Fitting a minibinder to a PqqD family protein

The site on this PqqD family protein from Pseudazoarcus pumilus mixes nonpolar side chains on β-strands with acidic groups in nearby loops. A helical minibinder of 64 residues has to cover the greasy surface without stranding charges or backbone groups away from water. All structures here come from modelling, and the effects on binding are predictions from scoring those interfaces, not measurements.

Target sequence: MSSSGSNRGIAYVFRPDVVATLVEDGAVLLDLDSKYFYSANQGAWQVLMPFETGATFGQIREHCRLLGADEADLVAVDGICEQLLADTLIEPIEGDCPPLSVEGGDWAFPTFEKHREPLQKIMASAFDPSIPLAE

Starting binder: SSSSESEEELAERMTKYAKRLIEEEGMTPEELLKEFVKMIRNGAPPEEIEEFGDVMIEIIKEYR

Backbone model:
């Protein structure tokens, strides 16, 4: 019996112009093209980290589920993946889908925030609670 | 420390600093971004954050 359909999702990797760095409370991403910054907590980093080497969205969901993500968490995971595509932070990989082989950490509800304006003083408030994020 | 610099002097200082970090200290883009985050967390003035961010992005793109 041969498989009759594709049961593989498209694999994605961060575009080369996306820079990510770990900080004490999660991670920060910078898109060198758009100049937008993004902040991610530890849970969101579990969604993002596999894209450093490549992953399908199905692999991301299963990774997060194995770490303890419940259904509300997985809705947020899907939302993050959709935002990565919408903002062109990830791009499809040509060729074979790589295996997902990352070591996970403790799970937390994922938060991933795009700063409203690139390189504006409002952007700083993601790291300084005394500065309003918006309005 | 408080700054009495003009806007032009600030831009020149930030440019020289970012170039030194990459060219002389060999910082990766990730390390430079982390320095930017530290600057924000330490409560640097918004104009310094903005200027350093602009310079950082241009220099990273130049040295990638």
């Amino acid at each position: 019996m041969s498989s009759s359909g594709s049961n593989r999702g498209i694999a994605y990797v961060f575009r080369p112009d996306v820079v990510a760095t770990l900080v004490e409370d999660g991670a920060v991403l910078l898109d060198l093209d758009s100049k937008y910054f993004y902040s991610a907590n530890q849970g969101a980093w579990q969604v993002l980290m596999p894209f450093e080497t490549g992953a399908t969205f199905g692999q991301i969901r299963e990774h997060c589920r194995l770490l303890g993500a419940d259904e509300a968490d997985l809705v947020a995971v899907d939302g993050i993946c959709e935002q990565l595509l919408a903002d062109t932070l990830i791009e499809p990989i040509e060729g074979d889908c790589p295996p997902l082989s990352v070591e996970g950490g403790d799970w937390a509800f994922p938060t991933f925030e795009k700063h409203r304006e690139p390189l504006q003083k409002i952007m700083a408030s993601a790291f300084d609670p005394s500065i309003p994020l918006a309005e | 420390s408080s700054s009495s610099e003009s806007e032009e002097e600030l831009a020149e200082r930030m440019t020289k600093y970012a170039k030194r970090l990459i060219e002389e200290e060999g910082m990766t883009p990730e390390e430079l971004l982390k320095e930017f985050v530290k600057m924000i967390r330490n409560g640097a003035p918004p104009e310094e954050i903005e200027e350093f961010g602009d310079v950082m992005i241009e220099i990273i793109k130049e040295y990638r």

At the start, binder helix 2 lies across target V19, T21, V28 and F37, while helix 3 covers target L30 and L32. Each round makes replacements in the binder and compares the result with the incumbent, the best design so far.

1. What does I49->L + E50->D do in helix 3? The pair is predicted to be harmful, so the starting design stays. Binder D50 settles against target M123 and L49 grazes it, but the pose moves and binder R64 loses its salt bridge to target D17. That loss may outweigh the new packing.

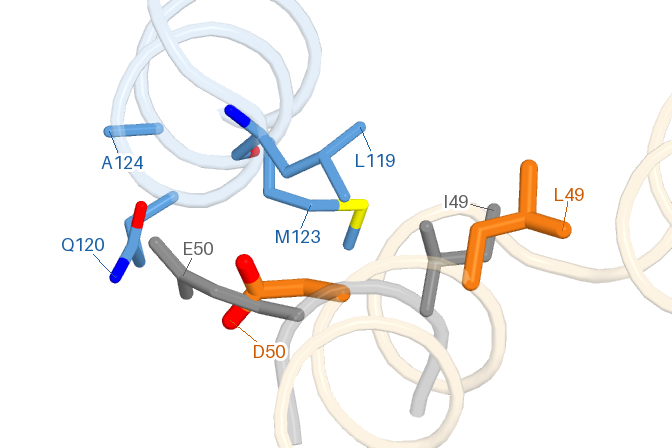
I49->L + E50->D near target L119, Q120 and M123, with old side chains gray, new ones orange and target residues blue. In every panel, a dashed line is a polar contact in that particular model; a bond that most other predictions lack is treated as absent in the text.

2. How does I59->L fare, also in helix 3? It is computed to be favorable and gives a new incumbent. Neither side chain keeps contact with the target, so the interface offers no explanation. Leucine's greater preference for helices is one possibility.

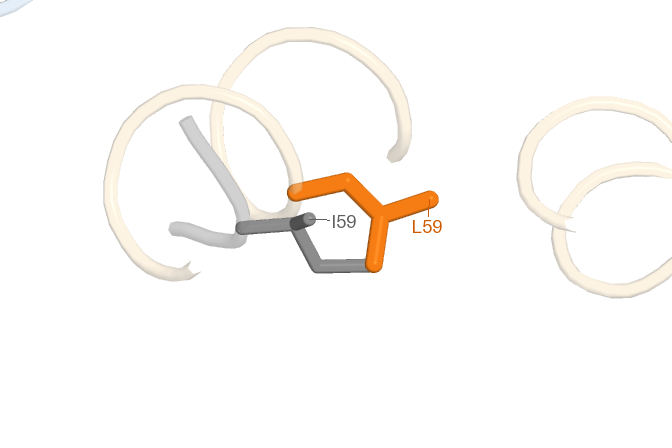
I59->L, with no target residue near enough to draw.

3. What follows from L33->I + K61->M? The predicted effect is strongly negative, and the pair is dropped. In helix 2, the β-branched isoleucine misses target A20 and V28, which leucine reaches. In helix 3, methionine still touches target L32 but gives up lysine's hydrogen bond to that backbone and its salt bridge to target D33. Backbone hydrogen bonds to target T21 and L22 also disappear.

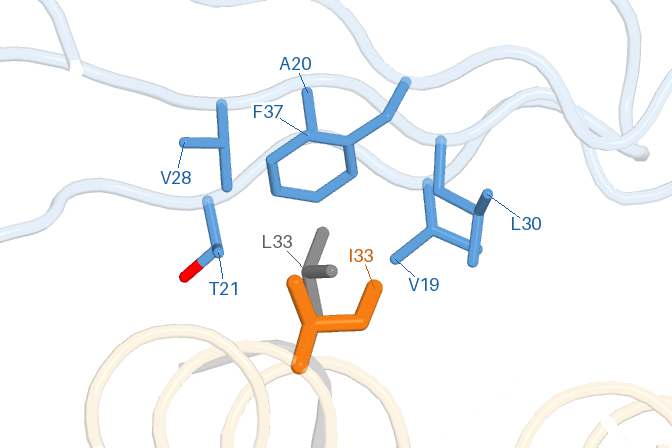
L33->I among target V19, A20, T21, V28, L30 and F37.

4. How does P29->L + E50->V + D54->N + K61->E compare? It is a far poorer predicted binder and is discarded. The model cannot place it reliably. Binder P29 no longer offers its ring to target V19, and reversing the charge at binder position 61 could repel target D33, but neither cause is isolated.

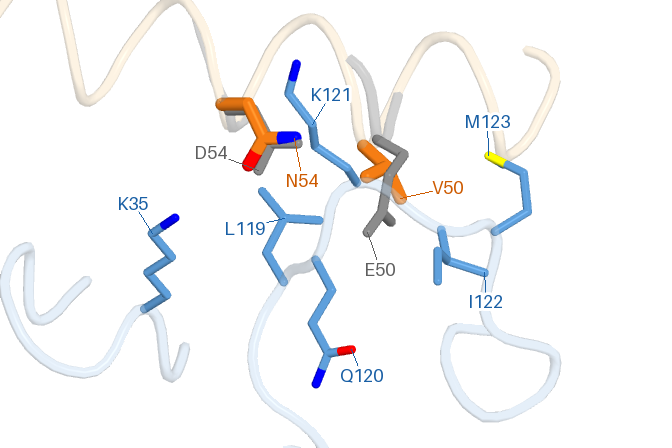
E50->V and D54->N, laid onto the earlier pose near target K35, L119 and I122.

5. Does P46->Q in helix 3 matter? It is predicted to be harmless but brings no gain, so proline stays. The pose shifts, yet neither residue has a lasting contact with the target.

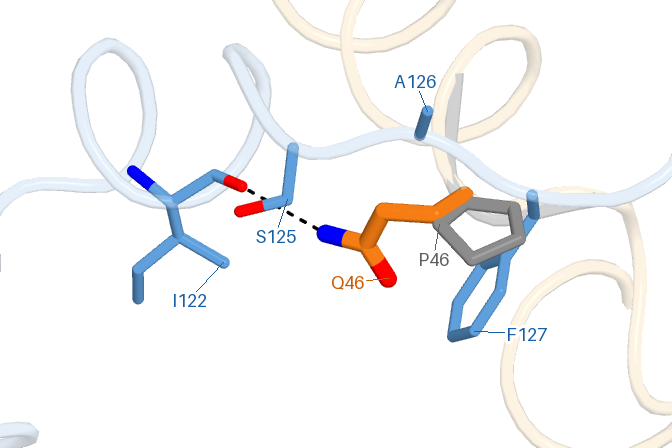
P46->Q, with the old binder laid onto the new pose near target I122, S125 and F127.

6. What about E30->D + R41->V in helix 2? This pair is expected to hurt and is not kept. The shorter aspartate retains the backbone hydrogen bond to target T21 but no longer rests on target V19. Valine cannot replace arginine's salt bridge to target D25 and only brushes target F127 and L133. Both losses may contribute.

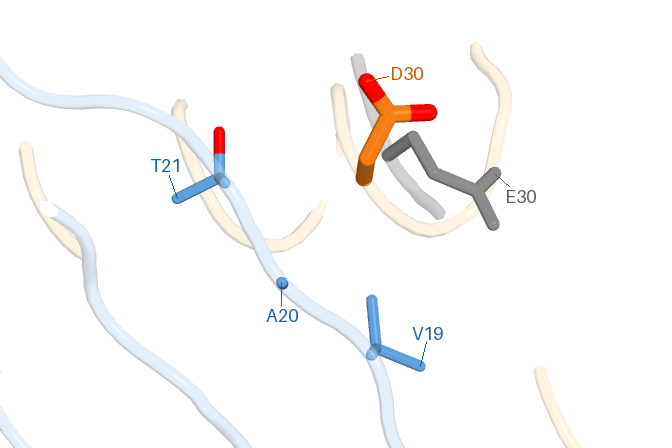
E30->D beside target V19, A20 and T21.

7. How does helix 3 take D54->W + I60->F? The combination is computed to be very unfavorable, leaving the incumbent in place. Tryptophan gains target K35 and K121, and phenylalanine adds target V19 to the existing contact with target L32. However, binder L33 leaves target F37 and binder K61 stops packing against target L32. The rings may disturb the surrounding fit.

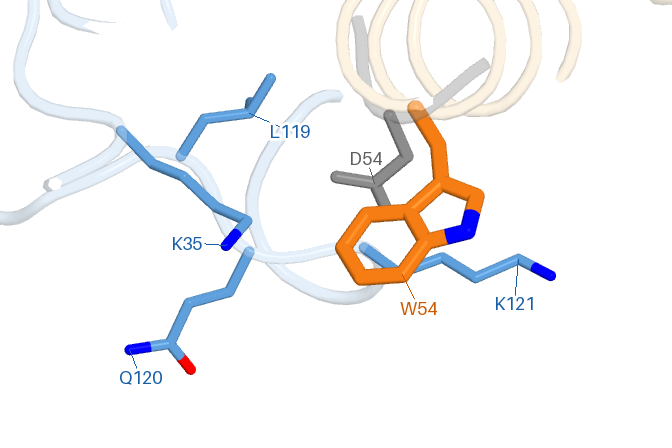
D54->W beside target K35, L119 and K121.

8. What comes of E30->Q + G53->Y? The result is a better predicted binder and becomes the incumbent. Glycine in helix 3 hardly reaches target L119, whereas tyrosine lies against target L30, F37 and L119 and hydrogen-bonds to the backbone of target K35. Binder Q30 packs against target V19 and T21. The pose shifts, giving up backbone hydrogen bonds to target T21, L22 and L32. A ring that fills nonpolar space while satisfying its hydroxyl plausibly compensates, though it is not tested alone.

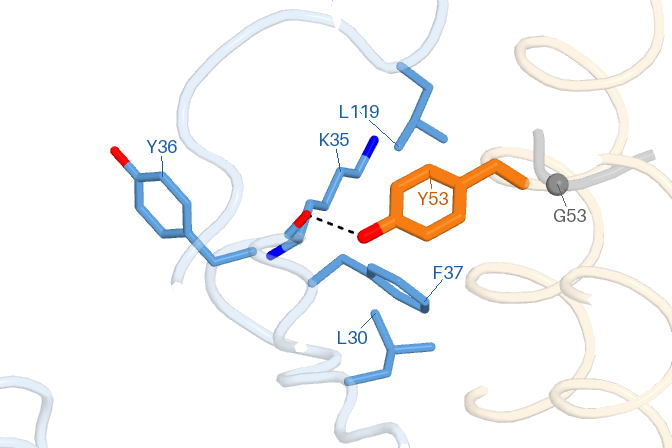
G53->Y among target L30, K35, F37 and L119.

9. What does E31->A + K34->R + F36->W + N42->A do to helix 2? The predicted effect is positive, and all four carry forward. Arginine adds a hydrogen bond to lysine's packing on target T21, and binder R41 gains a salt bridge to target E24. Tryptophan keeps target F37 but not L119, while binder L33 loses target F37. The alanines make no steady contact and may steady the helix. The credit cannot be divided.

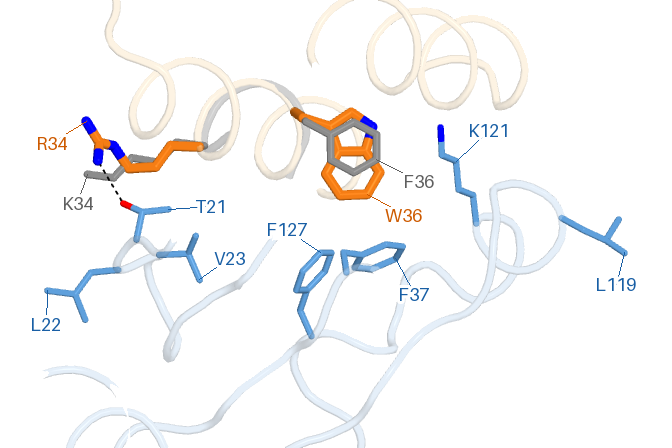
K34->R and F36->W near target T21, F37 and L119.

10. How does P29->T + K61->Q perform? It is expected to hurt badly and is set aside. No trustworthy pose emerges. The replaced proline and lysine sit on target V19 and L32, so polar substitutes may weaken both nonpolar contacts at once.

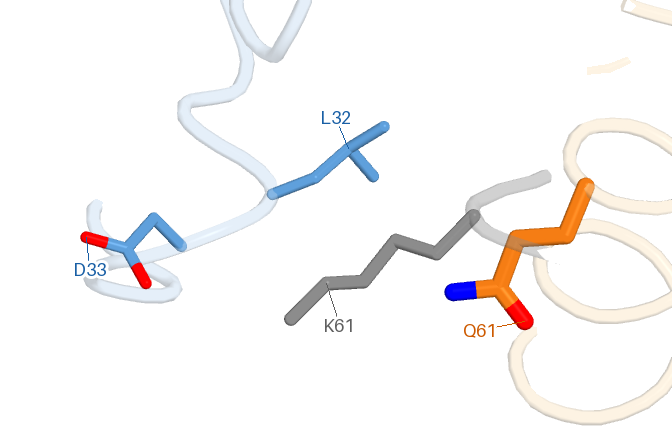
K61->Q near target L32 and D33.

11. What happens with Q30->Y + R41->N? The pair is predicted to be very harmful, and the incumbent stands. Tyrosine keeps target V19 but loses T21. Asparagine, short and neutral, reaches neither target E24 nor L133, both of which arginine engages. Binder P29 also leaves target V19 as the pose moves, suggesting that helix 2 loosens at both ends.

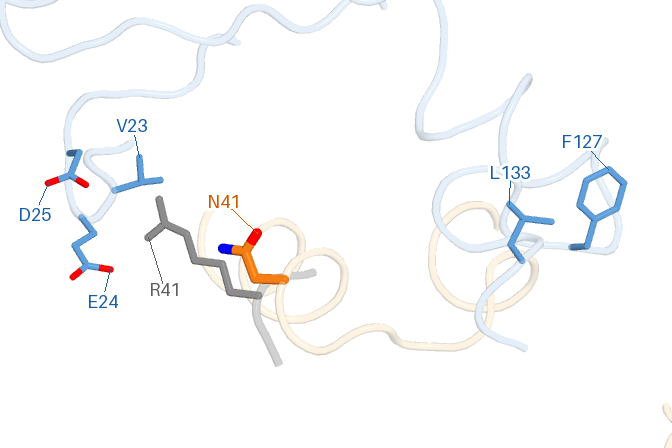
R41->N near target E24, D25 and L133.

12. How does R41->K + E50->A + K61->S + R64->A turn out? It is a poorer predicted binder and goes no further. Lysine pairs with target D25 instead of E24 and loses target L133. Serine scarcely reaches target L32, and binder A64, in the terminal loop, cannot pair with target D17. Binder position 50 stays marginal. Shorter side chains seem to cost both packing and charge pairing.

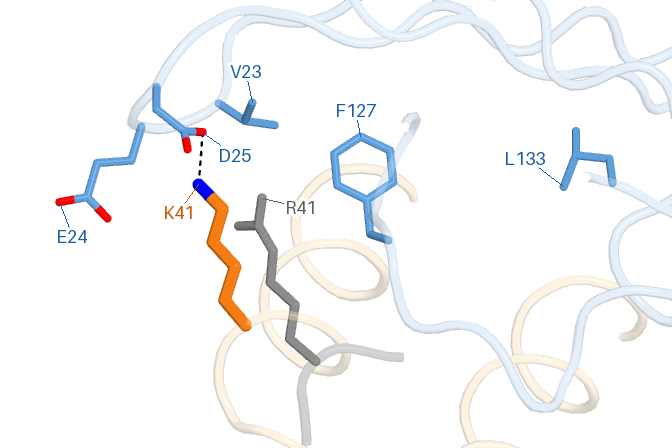
R41->K near target E24, D25 and L133.

13. What is the effect of R41->M + E50->M + K61->E + R64->E? The set is computed to be strongly unfavorable and is rejected. Its placement is too uncertain for contacts to be read. It removes the arginines that pair with target E24 and D17 and adds acids facing an acidic edge, so electrostatics is a likely cause.

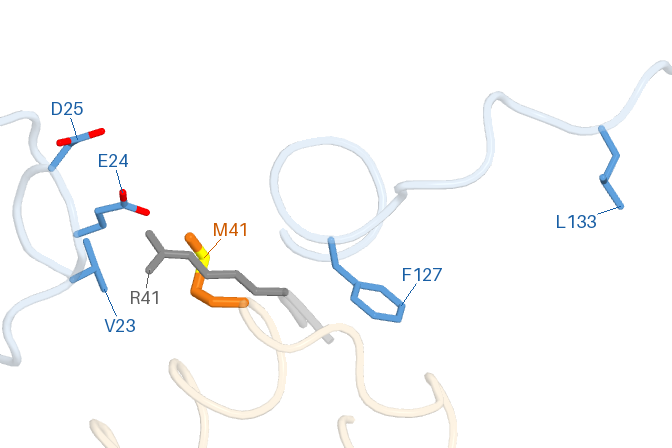
R41->M near target E24, F127 and L133.

14. Where does E51->M + K61->L leave the design? The predicted effect is about neutral, so the incumbent remains. Binder position 51 stays off the interface, and leucine takes over lysine's packing on target L32 despite a shifted pose. Positive charge at binder position 61 appears dispensable in this background.

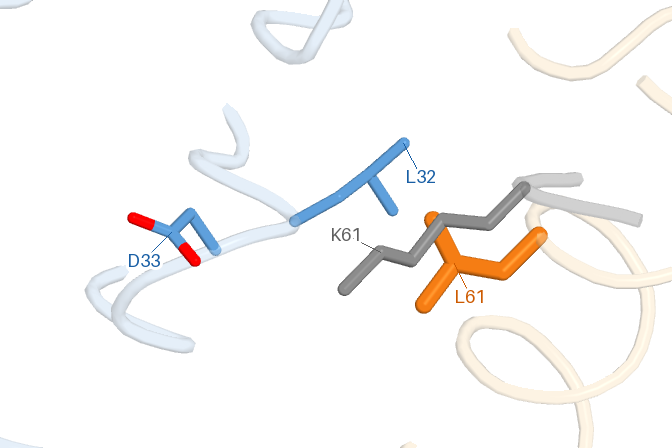
K61->L beside target L32 and D33.

15. What does W36->Y + R64->L bring? The predicted effect is sharply negative, and neither replacement is kept. Tyrosine retains target F37, adds L119 and hydrogen-bonds to the backbone of target Q120. Leucine trades the salt bridge to target D17 for packing on target L32. In the altered pose, binder Y53 loses target L30 and its hydrogen bond, and binder I57 loses target L32. New contacts at the edge apparently cannot repay these losses.

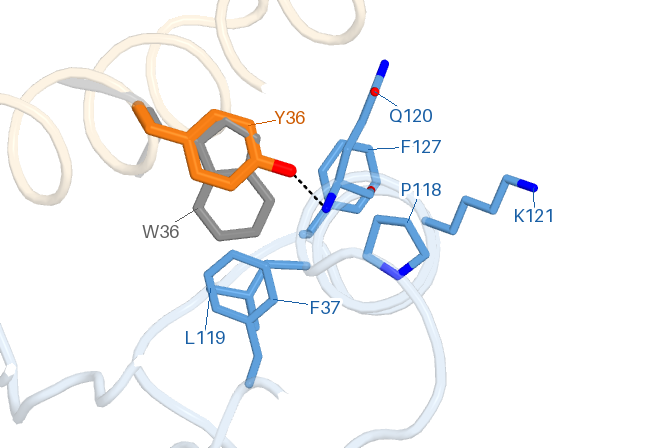
W36->Y near target F37, L119 and Q120.

16. How does L33->M + R34->K + E50->H + I57->L fare? This variant is a much poorer predicted binder and is dropped. Methionine loses target V19, lysine loses the hydrogen bond to target T21, and binder L57 loses target L32, while histidine only skims target Q120. Binder Q30 gains a hydrogen bond to the backbone of target A20, but binder P29 leaves target V19. Similar chemistry with a different shape seems insufficient here.

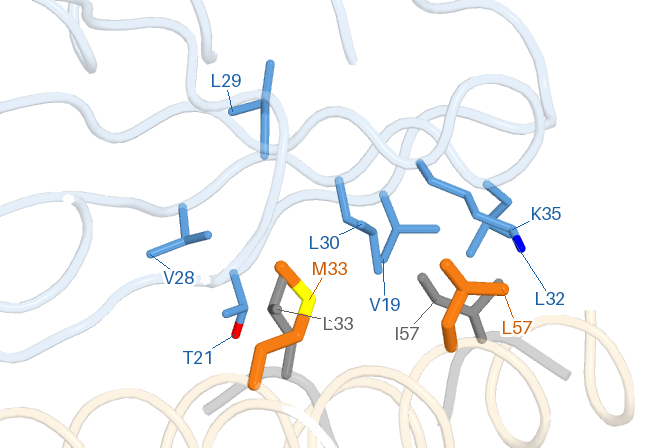
L33->M and I57->L near target V19, V28, L30 and L32.

17. Does K16->R in helix 1 change anything? It is expected neither to help nor to hurt, and lysine stays. The charge is preserved, and neither residue engages the target.

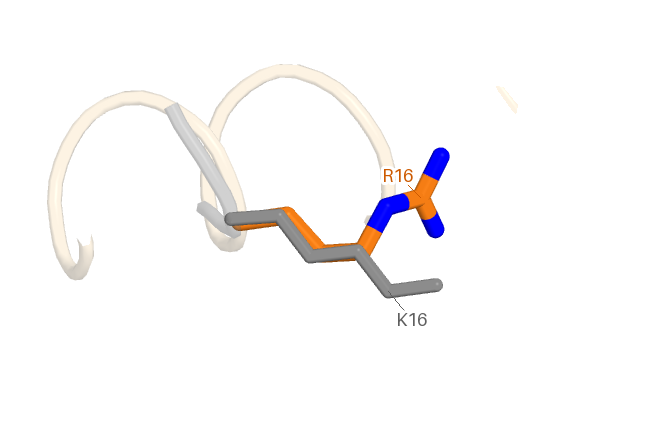
K16->R, with no target residue close enough to show.

18. What results from Q30->F + I40->M + E51->N + K61->V? The combination is predicted to be highly harmful and is not adopted. Phenylalanine loses target T21, methionine moves from target F127 to L119, and valine barely reaches target L32. Binder N51 stays clear of the target. The pose shifts, breaking binder R41's salt bridge and pulling binder P29 off target V19. The resemblance to round 11 suggests that a ring fits binder position 30 poorly.

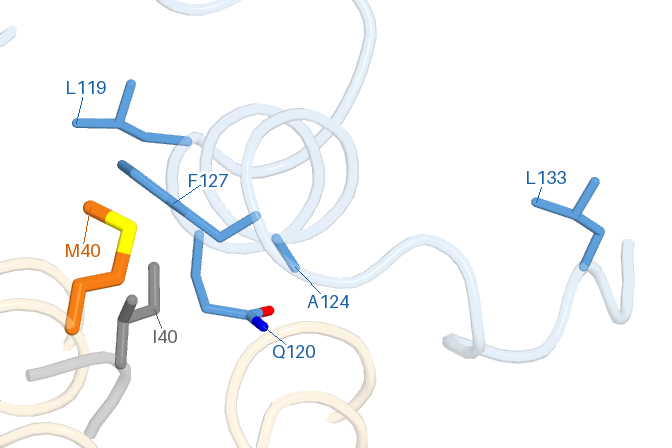
I40->M near target L119, A124 and F127.

19. And L33->Y + R34->W + R41->L + I57->Y? These replacements are expected to hurt severely, so the incumbent holds. The model finds no dependable pose. Large rings probably crowd the fit around target T21, V28 and L30, and leucine cannot pair with target E24.

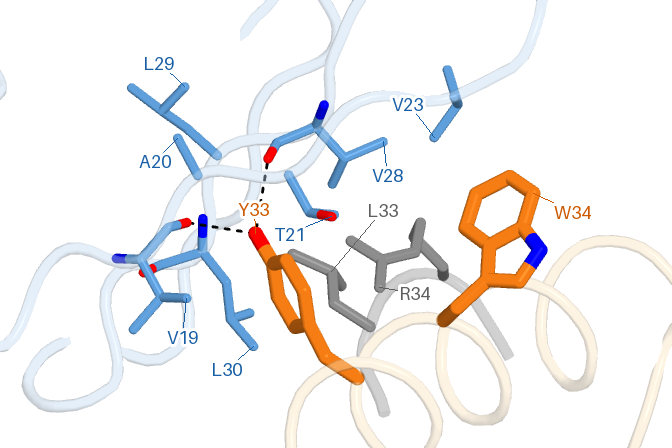
L33->Y and R34->W near target V19, T21, V28 and L30.

The best design is the incumbent from round 9, carrying E30->Q + E31->A + K34->R + F36->W + N42->A + G53->Y + I59->L. It is a far better predicted binder than the start, with a confidently modelled interface.

Final binder: SSSSESEEELAERMTKYAKRLIEEEGMTPQALLREWVKMIRAGAPPEEIEEFYDVMIELIKEYR

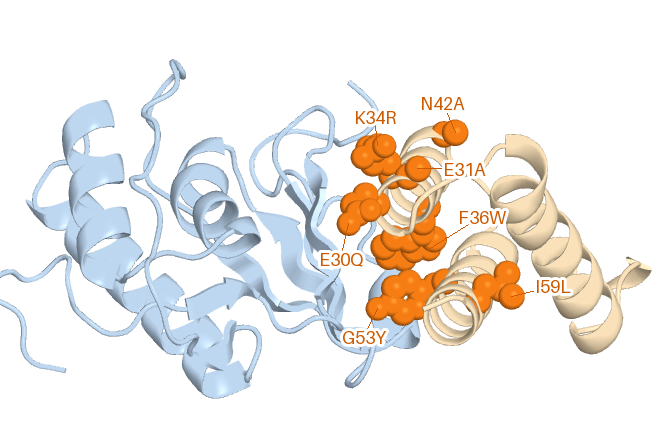
The whole final complex, with the target pale blue, the binder pale orange and side chains that differ from the start as orange spheres.

The predictions favor a closely fitted nonpolar center: binder L33 over target V19, T21, V28 and L30, binder I57 and I60 on target L32, and the rings of binder W36 and Y53 on target F37, with the tyrosine also hydrogen-bonding to the backbone of target K35. Binder P29 covers target V19, and binder V37 and I40 cover target F127.

Around this center, they favor long polar side chains: binder Q30 and R34 at target T21, and binder R41 and R64 pairing with target E24 and D17. Binder position 61 accepts lysine or leucine against target L32. Most of these preferences are inferred from combined replacements. The predictions argue against rings at binder position 30, reshaping binder L33 or I57, losing the edge arginines, placing acids opposite the acidic loops, and adding peripheral contacts at the expense of central ones.